# Fitting a helical minibinder to a DUF3168 domain-containing protein

The binder covers a patch of the DUF3168 domain-containing protein where β-strands present valines, methionines and a few polar side chains. A proline-rich loop borders this surface, as does a short glycine-containing loop.

Target sequence: MTIQSEVRAPLATALAGVTASVYQSPPETIIAPACVIVSDSPYMESTLINGAVTKVKINFIISAVVAYNNNAGALDGLEQLCIQILGAMPAGYVVGVVERPTIMNVGTGSFLMSDISVSTYYTQENN

Starting minibinder, 65 residues: SDLSPEELFELYEELAEEAAGNEEFANFFLGANLRLQKARSDEERLEIARRTIERYRRMKAEAAQ

Backbone model:
């Protein structure tokens, strides 16, 4: 068992129903609307380590990104995507905050983005 | 290769503006811009910019053939 198989992939699967492309990590190329799972800082925090068990808190940011074609429609789209993400979070996740929307420009193209802080726990028995 | 940080990001922005005329290239720079926003140090930002410029030029050259 790994963090990829027990945490990141299941999170991406849980988010699969949102109206956006879901990326388990920041890819080189993003197609909006997008839901990007980003490792937060700190990424892991030790909570229990002994000879039998390692337990960590794992912190992610989920970046919600939409095309910014006009102000009113883009904000509504981002808000809907954020609500979908919040509603799709698996059991055992703690949801922190949804950050204020920001504009990201790529030449003549504009995008609206918001970060959502989430965390969960991962436990592995030491062999 | 020997560009100052300021020169490197000037080139980056110039290429991003050029890329906006093509959906595939614009999507590539969207990904790069998100990684830049999440970078935790100036060194990481420079590496992302350098790698992005190199790969964009390769992508553009391949598309022209």
């Amino acid at each position: 068992m790994t963090i990829q198989s027990e945490v990141r992939a299941p999170l991406a699967t849980a988010l699969a129903g949102v109206t956006a492309s879901v990326y388990q990590s920041p890819p080189e190329t993003i197609i909006a609307p997008a839901c990007v799972i980003v490792s937060d800082s700190p990424y892991m925090e030790s909570t229990l380590i002994n000879g039998a068990v390692t337990k960590v808190k794992i912190n992610f940011i989920i970046s919600a990104v939409v095309a910014y074609n006009n102000n009113a429609g883009a904000l509504d789209g981002l808000e809907q995507l954020c609500i979908q993400i919040l509603g799709a979070m698996p059991a055992g996740y703690v949801v922190g905050v949804v950050e204020r929307p920001t504009i990201m420009n790529v030449g003549t193209g504009s995008f609206l983005m918001s970060d959502i802080s989430v965390s969960t726990y991962y436990t592995q028995e030491n062999n | 290769s020997d560009l100052s940080p300021e020169e490197l990001f000037e080139l980056y922005e110039e290429l991003a503006e050029e890329a906006a005329g093509n959906e595939e290239f614009a999507n590539f720079f969207l990904g790069a811009n998100l990684r830049l926003q999440k970078a935790r140090s100036d060194e990481e930002r420079l590496e992302i910019a350098r790698r992005t410029i190199e790969r964009y030029r390769r992508m553009k050259a391949e598309a022209a053939q």

All structures and effects on binding described here come from computational prediction, with no laboratory measurement behind them.

The binder's second helix supplies most of the starting interface. Its L30 and L34 rest on hydrophobic target side chains, while its N27, N33 and R35 hydrogen-bond to the target backbone. Binder K38 forms a salt bridge with target D115, and binder R55, on the third helix, forms another with target E28. Each round tests a substitution in the current lead, the best design so far.

## 1. E17→V

Provided E17→V is present, the binder's hold on the target is predicted to tighten. Both side chains reach from the first helix to target G107. Elsewhere, target V106 trades binder L30 for N33, and binder L34 leaves target P26. Glycine offers no charge to pair with, so removing a long, acidic side chain may lower the cost of excluding water here. V17 is carried forward.

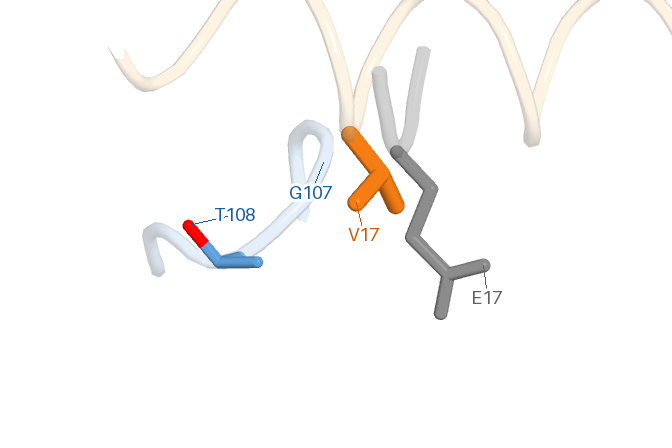
E17→V beside target G107 and T108, with the old side chain gray, the new one orange and target residues blue. In every panel, a dashed line is a polar contact in that particular model; a bond that most other predictions lack is treated as absent in the text.

## 2. A16→L

Against the target, A16→L makes for a far worse predicted binder. Alanine, on the first helix, only grazes target G107. Leucine presses against target V106 and G107, while binder V17 loses G107 and binder N33 loses V106. Although binder L30 and L34 recover their earlier contacts, the added bulk seems to unsettle the fit around this loop. A16 stays.

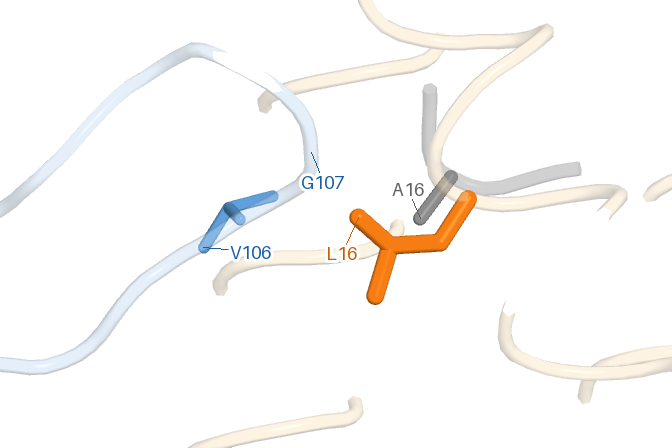
A16→L with target V106 and G107.

## 3. G31→L

In terms of predicted binding, G31→L makes the design far inferior to the current lead. This second-helix glycine lightly brushes target P27, E28 and I30. With leucine, the binder cannot be placed reliably on the target, so there are no new contacts to read. Probably the helix passes too close to the loop to accommodate a large side chain. G31 is retained.

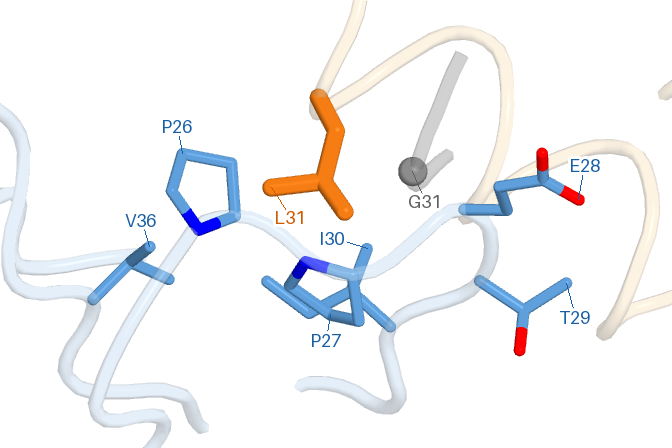
G31→L with target P26 through I30 and V36.

## 4. R35→Q

Swapped into the current lead, R35→Q impairs modelled binding. From the second helix, arginine hydrogen-bonds to the backbone of target P27 and E28, whereas glutamine keeps only the bond to P27. Arginine's length and multiple donors plausibly let it span more of the loop. The substitution is dropped.

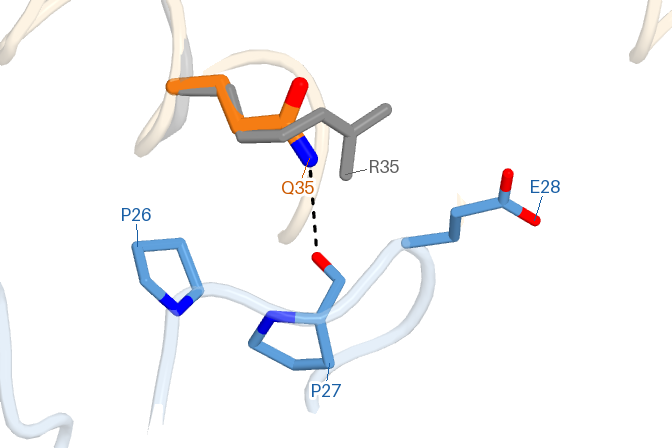
R35→Q beside target P26, P27 and E28.

## 5. V17→I

With V17→I in place, the binder's grip is expected to stay about the same. Isoleucine lies against target G107 just as valine does, and its extra carbon finds no new partner. More hydrophobic bulk apparently adds little at this first-helix site, and V17 remains.

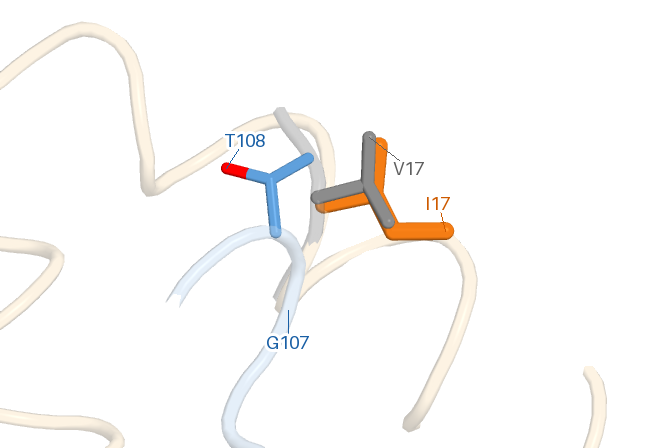
V17→I beside target G107 and T108.

## 6. N33→F

N33→F makes for a worse binder in the prediction. On the second helix, asparagine touches target M104 and V106 and hydrogen-bonds to the backbone of N105. Phenylalanine preserves the nonpolar contacts but cannot form that bond, which likely explains the decline even though binder L34 regains target P26. The current lead keeps N33.

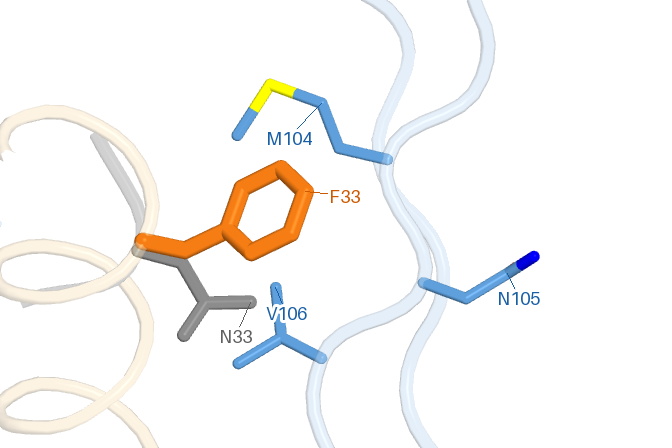
N33→F with target M104, N105 and V106.

## 7. A26→M

For binding the target, A26→M is computed to be superior to the current lead. Alanine, early in the second helix, scarcely reaches target V106, while methionine settles against both V106 and F111. Binder L30 also gains target V65 and V106, and binder L34 gains P26, although binder N33 loses V106. A flexible, nonpolar side chain may help seat the helix on this hydrophobic patch. M26 joins V17 in the current lead.

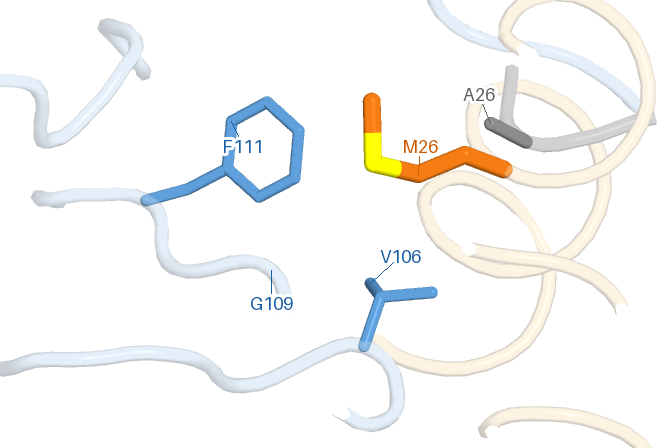
A26→M with target V106, G109 and F111.

## 8. A20→L

Introduced into the current lead, A20→L severely impairs predicted binding. The first-helix alanine skims target V106, T108 and G109. Leucine makes fuller contact with target G107, T108 and G109, but binder M26 loses V106. As at position 16, a larger residue may be wedging the helix against the loop at its neighbors' expense. A20 stays.

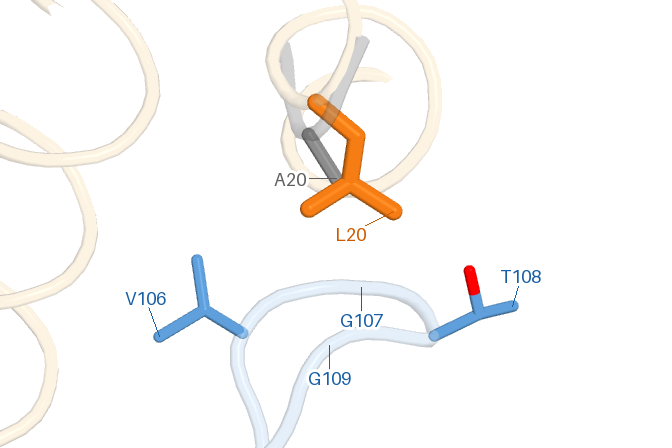
A20→L beside target V106 through G109.

## 9. V17→T

When V17→T is present, the predicted hold remains much as it was. Threonine has valine's branched shape but carries a hydroxyl, and its contact with target G107 is faint. Binder R35 also loses its bond to the backbone of target E28. This tolerance suggests that the first round's gain owed more to replacing glutamate than to hydrophobic contact. V17 is kept.

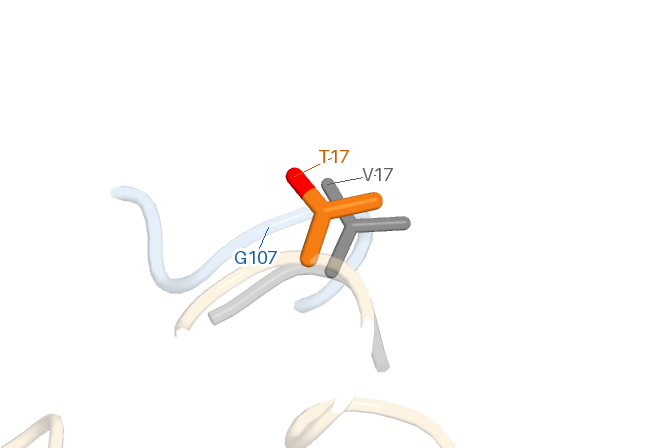
V17→T beside target G107.

## 10. L34→F

Against this target, L34→F makes for a better predicted binder. Leucine, on the second helix, contacts target P26, I30 and V36. Phenylalanine keeps these and extends across the strands to V38, S63, V65, M104 and M113, so its broad ring appears to fill space that leucine leaves open.

The surroundings adjust: binder N33 regains target V106, while binder M26, L30 and Q37 lose target V106, V65 and M104, respectively. F34 is carried forward.

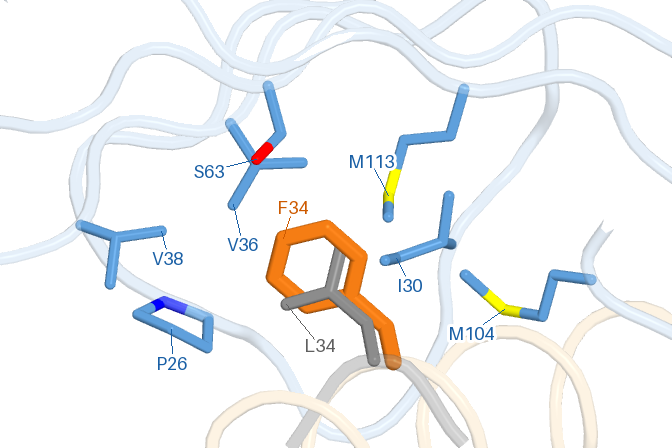
L34→F among target P26, I30, V36, V38, S63, M104 and M113.

## 11. F28→L

In modelled binding, F28→L puts the design on par with the current lead. The second-helix phenylalanine makes only glancing contact with target E28 and T29, and leucine rests on T29. Meanwhile, target V106 exchanges binder L30 for M26. The ring seems dispensable at this edge of the interface, but with nothing gained, F28 remains.

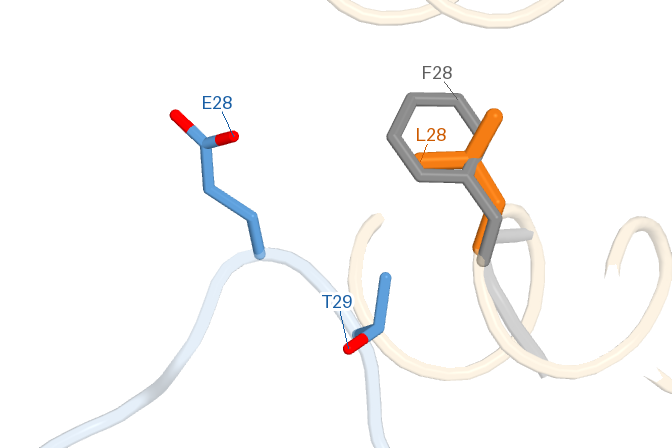
F28→L beside target E28 and T29.

## 12. G31→I

Placed in the current lead, G31→I sharply weakens computed binding. Glycine lies lightly along target P27 through I30, whereas the isoleucine variant yields no dependable bound arrangement. The result echoes leucine's and supports the inference that the second helix needs clearance here. G31 stays.

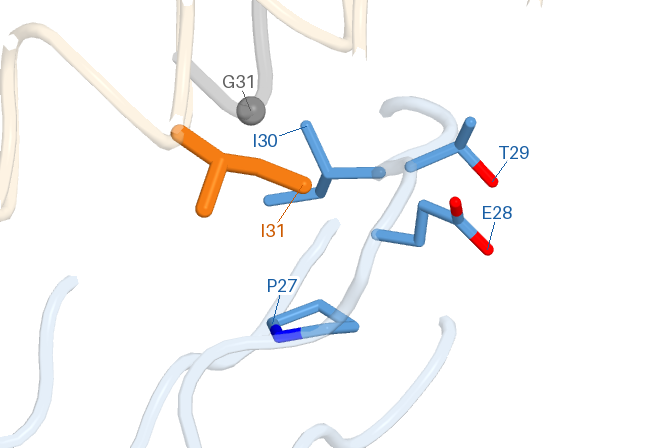
G31→I with target P27, E28, T29 and I30.

## 13. R40→D

With R40→D present, the binder's hold is predicted to change little. Arginine, in the loop after the second helix, leans on target S41. Aspartate has no consistent partner, though binder K38 gains contact with target V38. That a charge reversal is tolerated suggests this position contributes little. R40 is retained.

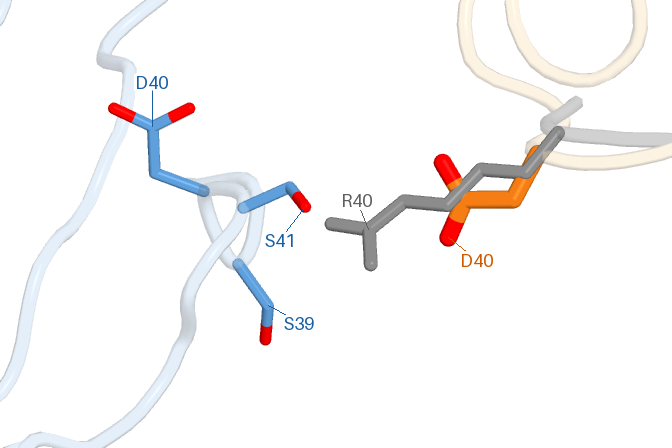
R40→D near target S39, D40 and S41.

## 14. Q37→F

Q37→F makes for an essentially unchanged binder in the prediction. Glutamine, late in the second helix, sits at the limit of contact with target T102, M104 and M113. Phenylalanine meets M113 more fully, and aromatic rings often suit methionine, so the contacts do not explain the lack of benefit. Q37 stays.

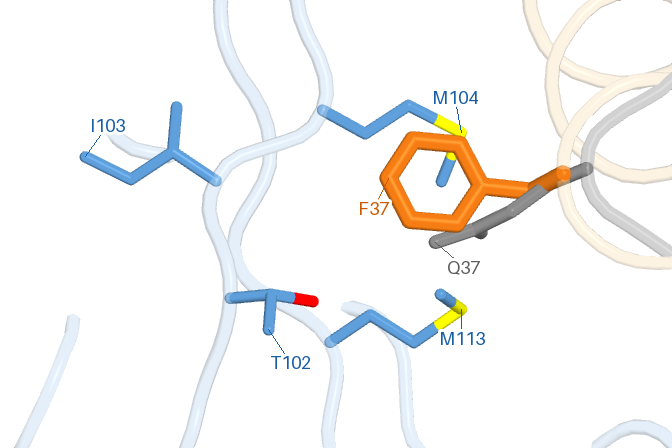
Q37→F with target T102, I103, M104 and M113.

## 15. Q37→L

In expected affinity, Q37→L leaves the binder level with the current lead. Leucine also turns glutamine's light touch on target M113 into firmer contact, while binder F34 loses target M104. Together with the preceding round, this suggests that nonpolar surface at position 37 is tolerated but unnecessary. The substitution is not adopted.

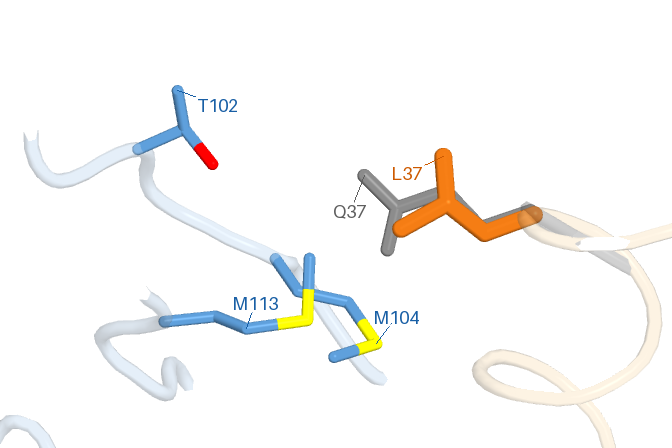
Q37→L with target T102, M104 and M113.

## 16. N33→Y

Swapped into the current lead, N33→Y greatly impairs predicted binding. Tyrosine lies against target M104, N105 and V106, but asparagine's bond to the N105 backbone disappears. Binder L30 also loses target V106 and binder F34 loses M104, while binder K38 gains V38. Both aromatic replacements sacrifice the same hydrogen bond, pointing to a need for a compact, well-placed polar group. N33 remains.

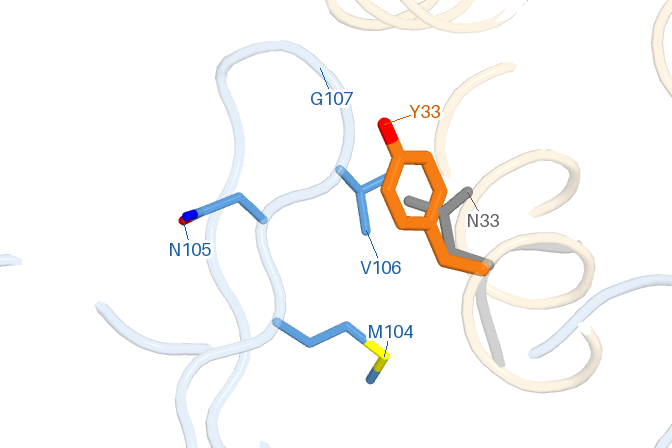
N33→Y beside target M104 through G107.

## 17. R35→L

Provided R35→L is present, the binder's hold is expected to loosen. Leucine maintains arginine's contact with target P26, but its side chain cannot hydrogen-bond to the backbone of P27 or E28. Target M104 trades binder F34 for Q37, and binder L30 loses target V106. As with glutamine, poorer anchoring to the loop backbone is the likely cause. R35 is kept.

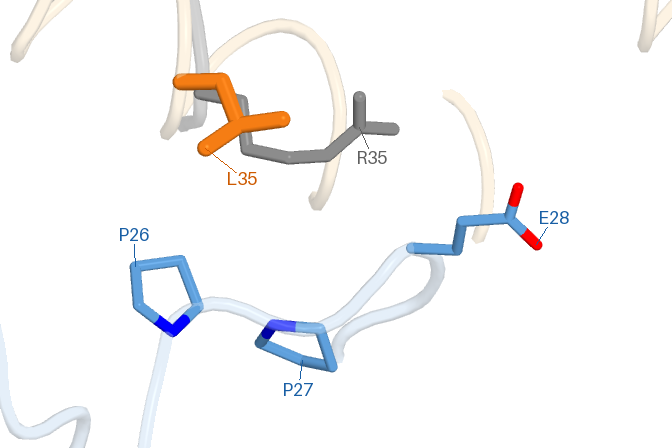
R35→L beside target P26, P27 and E28.

## The resulting design

The best design carries E17→V/A26→M/L34→F. It is predicted to bind far better than the starting design, and its interface is modelled with confidence.

Final sequence: SDLSPEELFELYEELAVEAAGNEEFMNFFLGANFRLQKARSDEERLEIARRTIERYRRMKAEAAQ

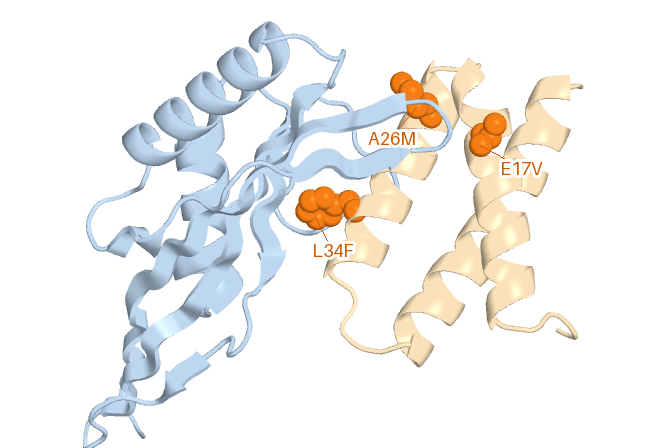
The final complex, with the target pale blue, the binder pale orange and the side chains of E17→V/A26→M/L34→F as orange spheres.

## What this target wants from a binder

The predictions favor a helix with a hydrophobic center flanked by polar anchors. At binder position 34 they prefer phenylalanine, which reaches from the target's proline-rich loop across its strands. Beside it, they favor asparagine at 33 to bond with the backbone of target N105, and arginine at 35 to bond with that of P27 and E28.

Other binder residues also carry the modelled interface, although none of them is varied. L30 lies on target I30, V106 and F111, and N27 shares a backbone hydrogen bond with target I30. K38 engages target S63 and D115, and R55 pairs with target E28.

Binder position 17 does best with an uncharged, branched residue, with valine, isoleucine and threonine faring alike. Methionine is preferred to alanine at 26, though it is not among the final design's firm contacts. Positions 28, 37 and 40 accept the substitutions tried without benefit.

The predictions argue against giving up the backbone hydrogen bonds of binder N33 and R35, and against adding bulk where the helices pass close to target loops. There they favor small residues: alanine at 16 and 20, and glycine at 31.